# A minibinder against a Eubacteriales DNA-packaging protein

Target, a DNA-packaging protein from Eubacteriales: MIGLLGSLRFRVNRKQVLTFNNFKRDVSATWNTIDRIGMKPLTEFGGAQLQKVTLEITLDASLGVKPRKLISAIDNMIETGEVNELIIGKKVVGKNKWVITKTSQEWNVILRGGELYRATLNVSLQEYV

Starting binder, 92 residues: SNLEKKYGPPPSSGDEFDQALYLYFRAGGIPYNSPKAKRIRKLVKKVLKEIKEKGIKVTEDIEDYIYLTVLDALEGIDFDVDDVMKEIEKLQ

Predicted structure:
Amino acid sequence: MIGLLGSLRFRVNRKQVLTFNNFKRDVSATWNTIDRIGMKPLTEFGGAQLQKVTLEITLDASLGVKPRKLISAIDNMIETGEVNELIIGKKVVGKNKWVITKTSQEWNVILRGGELYRATLNVSLQEYV
Amino acid sequence: SNLEKKYGPPPSSGDEFDQALYLYFRAGGIPYNSPKAKRIRKLVKKVLKEIKEKGIKVTEDIEDYIYLTVLDALEGIDFDVDDVMKEIEKLQ
């Protein structure tokens, strides 16, 4: 499995395992209803919404990943509003680029001295037009 | 397009490896015809040539391994064609 979002690279090989799970993509639009007396309401297309992606990643030092380094990189992408293409396998996801809007971070295993050994991140992306 | 101005036009259709490499180079921040991209493309062509000469069928596992090797090269981890071919033969 191969995936890319800027400097964040998902791969499985002998040196490193960095994958994601629970990839969910939301595509939506707004529709307005206009009430009418004694009749079903009319519908009006209100426009397409920005697409959203959520995914879960596990950062595990036993799998060749440096969790604090990756979290710092991801935090920086959020804080600077970094815009990147999302690539899964050999194809671009969507027609536009993406920004990381937030993460929800669970620091699962912290070693003596405060070293982060394993963390689970829920990552939220929004389409950038 | 703006991406084509920055990274070059995508290669012509018909070669799936070239199309994928274009995307990976673009995502890695380098133009398709930059010196680094040309070096990586040349090494991939040598690997593909040896695969053909040895009559090896390109499976999904072999294709994925080649792309992972390209990602390593983008990060500055050089590869040797002979080492790559040794691993590819294990994937048959």

The site combined positively charged side chains with a small hydrophobic patch. On binder helix 2, Leu23 lay against target Val92, Tyr24 covered target Ile2 and Leu4, and Arg26 paired with target Glu85. Binder Glu16 and Glu63 both reached target Lys90, while Asp72 and Glu75 on helix 4 faced target Arg9 and Arg11.

All structures and binding effects described here were computed, and none was measured at the bench.

## Helices 2 and 4

Step 1 combined Arg26→Val on helix 2 with Leu71→Val, Asp72→Gly and Glu75→Phe on helix 4, and came out behind the starting design in the prediction. The variant could not be placed reliably on the target. Leu71 had made little contact, but the other changes removed salt bridges to target Glu85, Arg9 and Arg11. Those losses probably hurt, and glycine may also have loosened the helix.

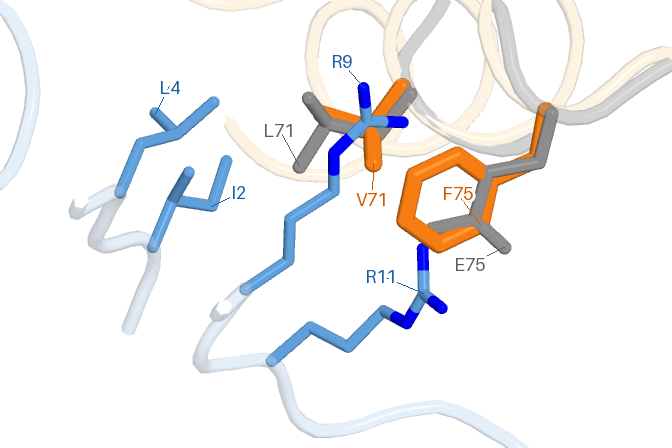
Glu75→Phe and Leu71→Val laid onto the earlier pose, with old side chains gray, new ones orange, and target Ile2, Leu4, Arg9 and Arg11 blue. In every panel, a dashed line is a polar contact in that particular model; the description keeps to bonds found in a majority of the models.

Step 2 tried Tyr24→Arg and Leu71→Ile. The pair fell behind in the prediction and gave no trustworthy pose. Besides covering target Ile2 and Leu4, Tyr24 had hydrogen-bonded to the backbone of target Gly89, whereas Leu71 only grazed the surface. Trading an aromatic ring for a charge over a hydrophobic patch seemed the likelier cause, though the changes were not separated.

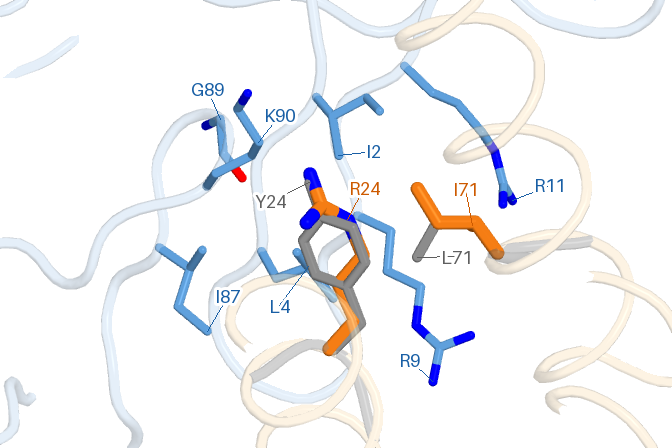
Tyr24→Arg and Leu71→Ile laid onto the earlier pose, near target Ile2, Leu4, Arg9 and Gly89.

With Glu16→Asp and Arg26→Gln, both on helix 2, step 3 came out behind, leaving the start as the running best. Its placement was uncertain. Aspartate kept the charge but shortened the reach toward target Lys90, and neutral glutamine could not form a salt bridge with target Glu85. Either could have mattered.

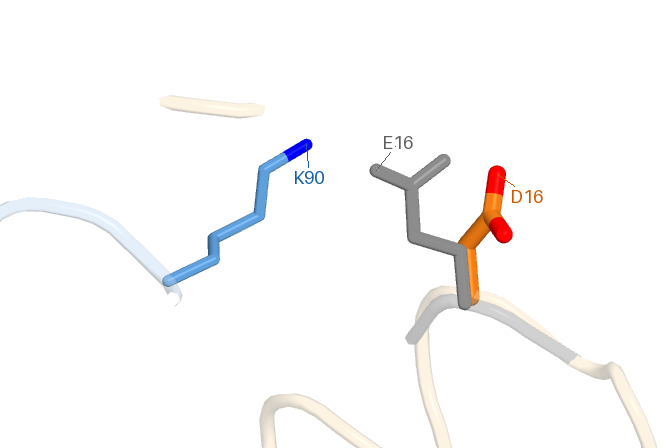
Glu16→Asp laid onto the earlier pose, beside target Lys90.

## The arginine-facing surface and helix 1

Step 4 made a single change on helix 4, Leu68→Asp, which came out ahead in the prediction and was kept. Leucine had rested against target Ile2 and Arg11. Aspartate stayed against Arg11, formed salt bridges with target Arg9 and Arg11, and hydrogen-bonded to target Asn13. Nearby, binder Leu71 and Asp72 also engaged target Arg9, although some contacts lapsed, including the bridge from binder Glu87 to target Arg14. A short acid apparently suited this arginine-rich strand better than a hydrocarbon did.

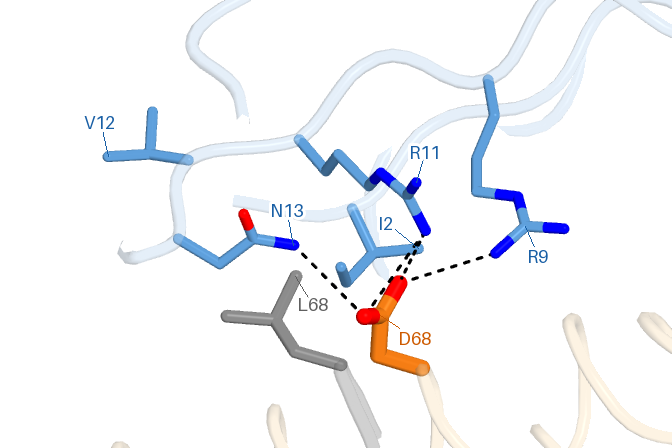
Leu68→Asp among target Ile2, Arg9, Arg11 and Asn13.

Lys6→Glu on helix 1, step 5, moved the design ahead and joined Asp68 in the running best. Neither side chain held a steady contact with the target, so there was no direct explanation. Elsewhere, binder Glu16 settled against target Lys90, Tyr24 reached target Ile87, and Asp68 gained a backbone hydrogen bond with target Arg9. A more negative binder may simply have complemented the basic site better.

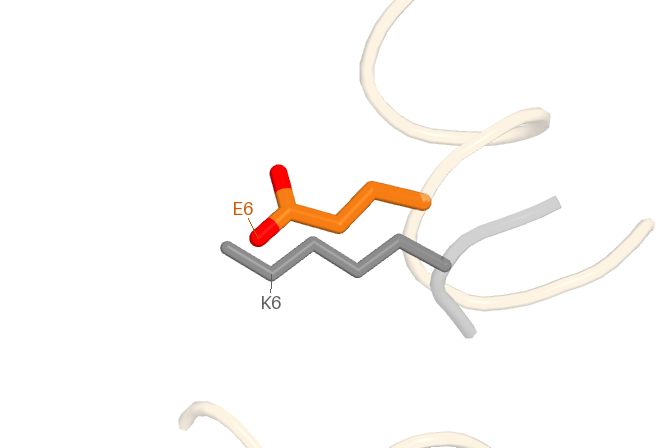
Lys6→Glu, with no target residue near enough to draw.

Step 6, Leu71→Tyr on helix 4, landed far behind the running best in the prediction. Leucine had by then been nestled against target Met1, Leu4 and Arg9, and with tyrosine no dependable pose emerged. The larger ring may not have fitted the interface as it was then arranged.

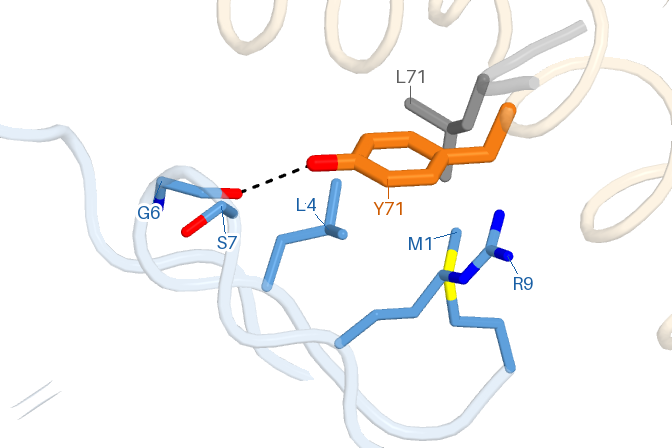
Leu71→Tyr with target Met1, Leu4, Gly6, Ser7 and Arg9.

Step 7 tried Leu71→Glu and came out far behind, with no reliable placement. An acid near target Arg9 might have looked attractive, but this position also faced target Met1 and Leu4. Putting a charge against those nonpolar side chains plausibly cost more than any pairing could return.

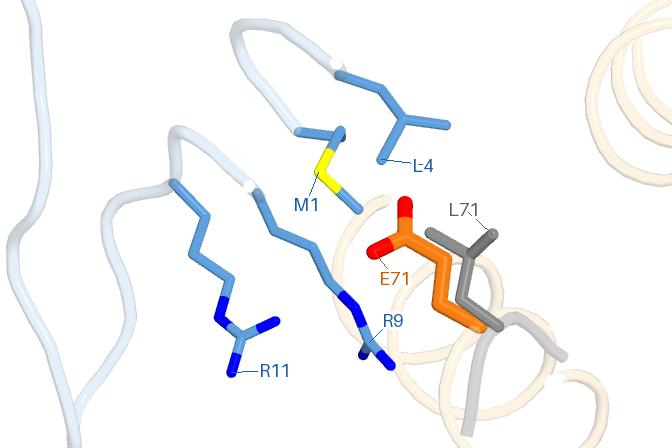
Leu71→Glu laid onto the earlier pose, near target Met1, Leu4, Arg9 and Arg11.

In step 8, Ala20→Leu on helix 2 accompanied Asp68→Arg and Glu75→Val on helix 4 and Leu91→Ile on helix 5. The prediction put this variant far behind and left its position unresolved. Both lost acids had paired with target Arg9, and Asp68 with target Arg11 as well, so an arginine at 68 probably brought repulsion. Ala20 had lain against target Lys90 and Leu91 against target Arg14, and reshaping them could have added to the damage.

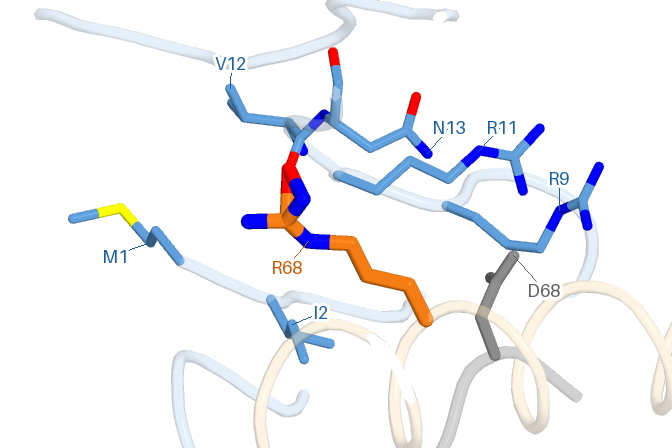
Asp68→Arg with target Met1, Ile2, Arg9, Arg11 and Asn13.

## Around target Lys90

Step 9 brought together Gly14→Val in a loop, Gln19→Glu on helix 2, Lys45→Glu on helix 3 and Tyr67→Phe on helix 4. It came out about level in the prediction and was not kept. The first three positions had no lasting target contact before or after. Phe67 stayed against target Lys90 and added target Ile2, suggesting that the hydroxyl was dispensable. New packing may have been offset by the loss of the salt bridges from binder Asp68 and Asp72 to target Arg9.

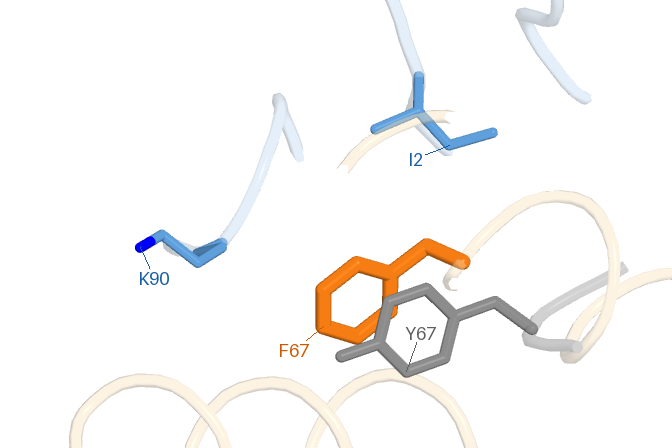
Tyr67→Phe beside target Ile2 and Lys90.

Glu63→Ser and Asp72→Gln, both on helix 4, left step 10 behind the running best. Ser63 offered target Lys90 a hydrogen bond in place of a salt bridge, while Gln72 gave up the bridge to target Arg9 and only brushed target Arg11. Binder Asp68 also lost its bonds to target Arg9. Neutral polar groups seemed to be poor substitutes for this pair of acids.

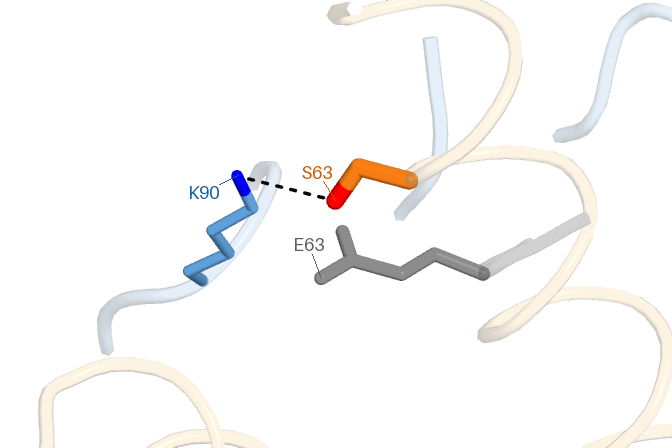
Glu63→Ser beside target Lys90.

## Along the target's N-terminal segment

Step 11 paired Phe25→Leu on helix 2 with Gly28→Pro in the following loop. It came out ahead in the prediction, and both changes were carried forward. Position 25 made no steady contact in either form, but proline leaned on target Ser7, where glycine had offered nothing. Binder Ala27 regained target Leu4, and binder Asp72 and Glu87 again bridged to target Arg11 and Arg14, respectively, while Tyr24 and Leu71 each shed some packing. Proline may have helped by stiffening the loop, but its share was not isolated.

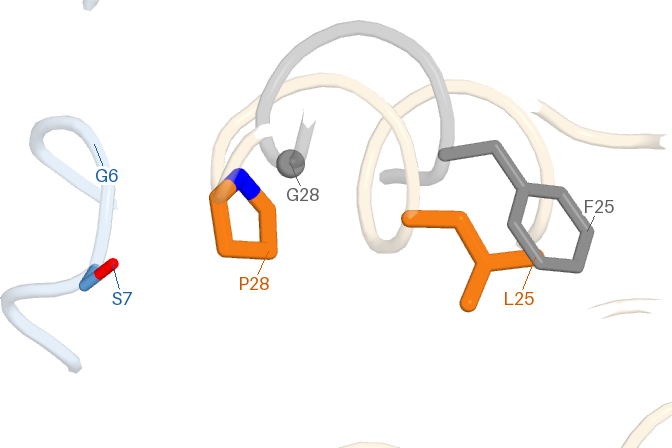
Gly28→Pro and Phe25→Leu, with target Gly6 and Ser7.

Step 12 combined the loop changes Ser12→Thr and Ile77→Lys with Leu48→Lys on helix 3 and Leu71→Tyr on helix 4. The set pulled ahead and became the running best. Of these positions only 71 steadily touched the target, with tyrosine lying on target Met1 and Arg9 as leucine had. The gains appeared on helix 1, where binder Leu3 settled against target Lys95 and Asn96 and made a backbone-to-backbone hydrogen bond with that lysine. Some helix 4 contacts with target Arg9 and Lys90 were lost.

The same tyrosine had fallen far behind in step 6, so its effect evidently depended on the rest of the binder. Step 11 had taken position 71 off target Leu4, perhaps making room, though the accompanying changes could also have been responsible.

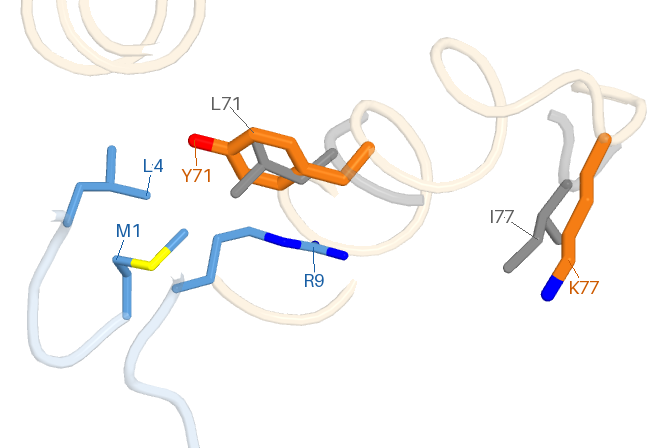
Leu71→Tyr and Ile77→Lys, with target Met1, Leu4 and Arg9.

For step 13, Tyr24→Lys and Pro28→Phe, the predicted result was far behind. Lys24 preserved the hydrogen bond to the backbone of target Gly89 but not the ring's packing against target Met1 and Leu4. Phe28 left target Ser7 and merely skimmed target Leu4 and Gly6, and binder Leu3 lost its new contacts. Keeping the hydrogen bond was apparently not enough when the close packing at both positions was gone.

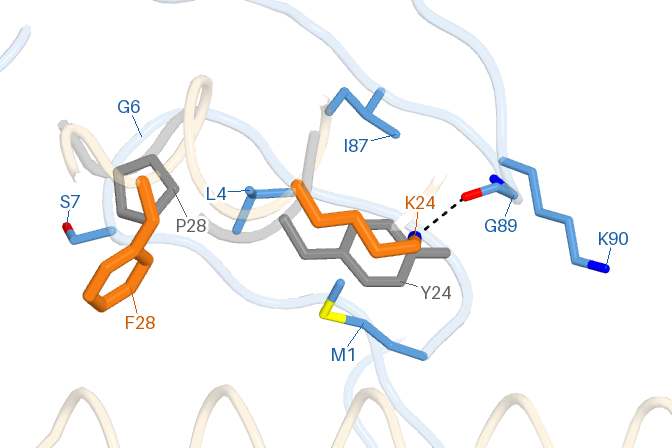
Tyr24→Lys and Pro28→Phe, with target Met1, Leu4, Gly6, Ser7 and Gly89.

## Helix 1 and the central contacts

Step 14 introduced Leu3→Met on helix 1 and Asp68→Glu on helix 4, and came out far behind in the prediction. Although both changes were chemically mild, no convincing pose remained. Leu3 had fitted among target Glu85, Lys95, Asn96 and Lys97, while Asp68 had engaged target Arg11 and Asn13. Side-chain length and shape probably mattered at one or both positions.

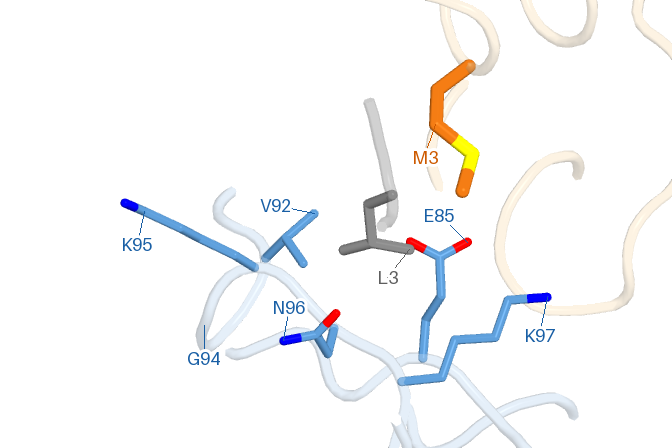
Leu3→Met laid onto the earlier pose, near target Glu85, Lys95, Asn96 and Lys97.

Tyr7→Arg, alone on helix 1, put step 15 far behind. Tyrosine had lain along target Lys97 and hydrogen-bonded to it. Arginine instead formed a salt bridge with target Glu85, while the hydrogen bonds from binder Leu3 to target Lys95 and from binder Asp64 to target Met1 disappeared. The new charge pair seemingly could not replace a ring that helped seat helix 1.

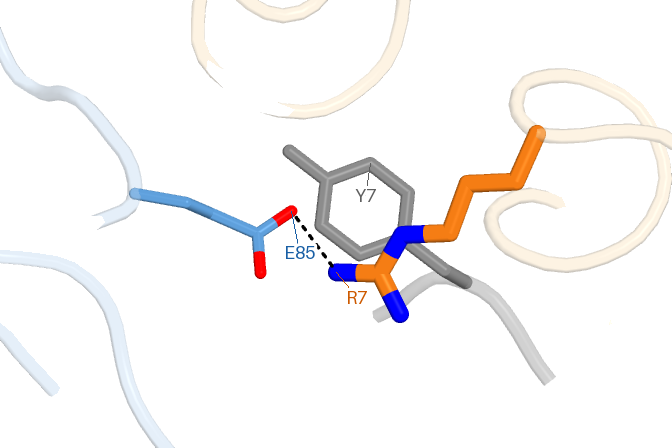
Tyr7→Arg beside target Glu85, with the old binder laid onto the new pose.

Step 16 made Ser1→Ile at the binder's N terminus, Tyr24→Gln on helix 2, and Tyr67→Phe and Tyr71→Lys on helix 4. It trailed far behind in the prediction, and the binder shifted on the target. Positions 1 and 3 let go of target Lys95, Gln24 and Lys71 made only glancing contact, and Phe67 moved onto target Arg9. Removing both rings that had rested on target Met1 was a plausible cause, though no change could be singled out.

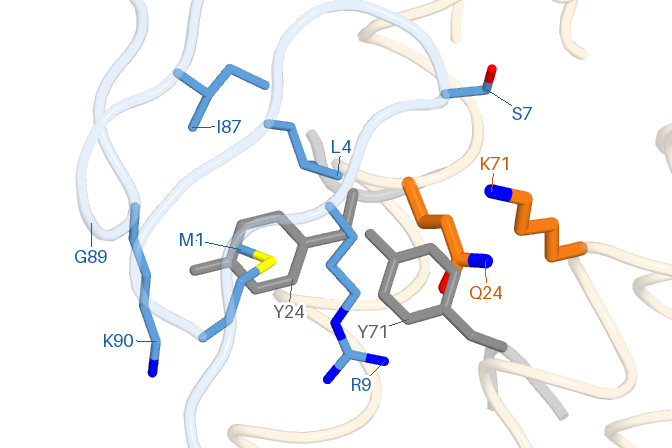
Tyr24→Gln and Tyr71→Lys, with target Met1, Leu4, Ser7, Arg9 and Gly89.

Step 17 was the single reversal Tyr71→Leu, which came out far behind the running best. Leucine still lay against target Met1 and Arg9 and even added a backbone hydrogen bond with the latter, so local contacts did not explain the drop. Farther away, binder Leu3 lost its hold on target Lys95 and Asn96. The reversal showed that tyrosine mattered to the prediction in this background, possibly by setting an orientation that let helix 1 reach that loop.

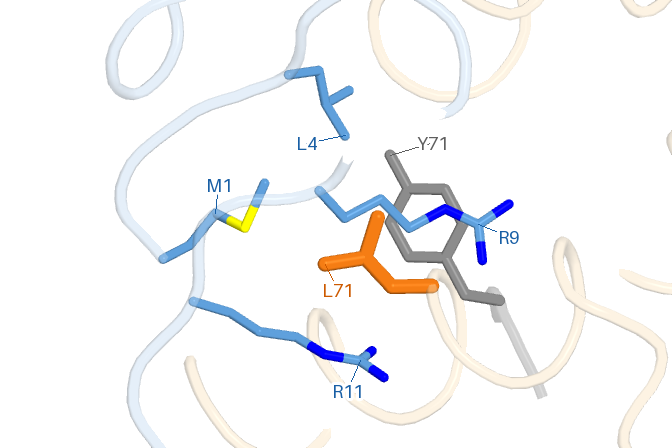
Tyr71→Leu with target Met1, Leu4, Arg9 and Arg11.

## The whole interface

The best design overall came from step 12. It carried Lys6→Glu, Ser12→Thr, Phe25→Leu, Gly28→Pro, Leu48→Lys, Leu68→Asp, Leu71→Tyr and Ile77→Lys, and came out far ahead of the start, with a confidently predicted interface.

Final binder: SNLEKEYGPPPTSGDEFDQALYLYLRAPGIPYNSPKAKRIRKLVKKVKKEIKEKGIKVTEDIEDYIYDTVYDALEGKDFDVDDVMKEIEKLQ

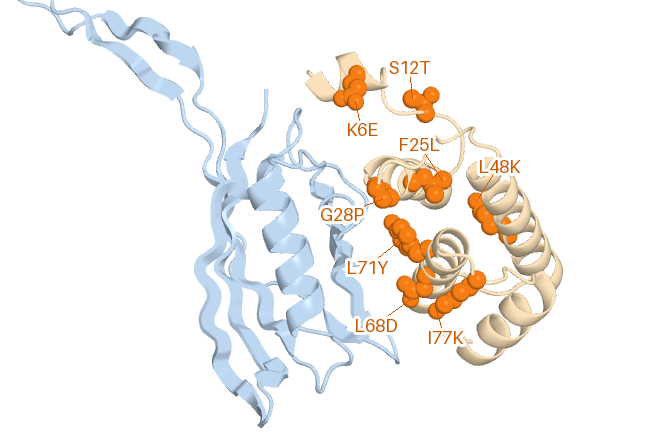
The final complex, with the target pale blue, the binder pale orange and the side chains that differ from the start shown as orange spheres.

The predictions favored acids opposite the target's basic residues. The clearest case was a short aspartate at binder position 68, facing target Arg11 and Asn13. In the final model, binder Glu75 also paired with target Arg9, Glu63 with target Lys90 and Glu6 with target Lys97, while binder Arg26 met target Glu85.

They also favored close packing on the target's N-terminal segment, with binder Tyr24 on target Met1 and Leu4, Pro28 on target Ser7, and Tyr71 on target Met1 and Arg9. The preference for Tyr71 held only in the later background. On helix 1, the favored residues were a leucine at 3 and a tyrosine at 7, seated against the target loop from Lys95 to Lys97.

Designs fell behind when they neutralized or reversed the helix 4 acids, or placed charged side chains at binder positions 7, 24 or 71. Even mild substitutions, tried in pairs at positions 3 and 68 or 16 and 26, were disfavored, suggesting that this target called for matching side-chain length and shape as well as charge.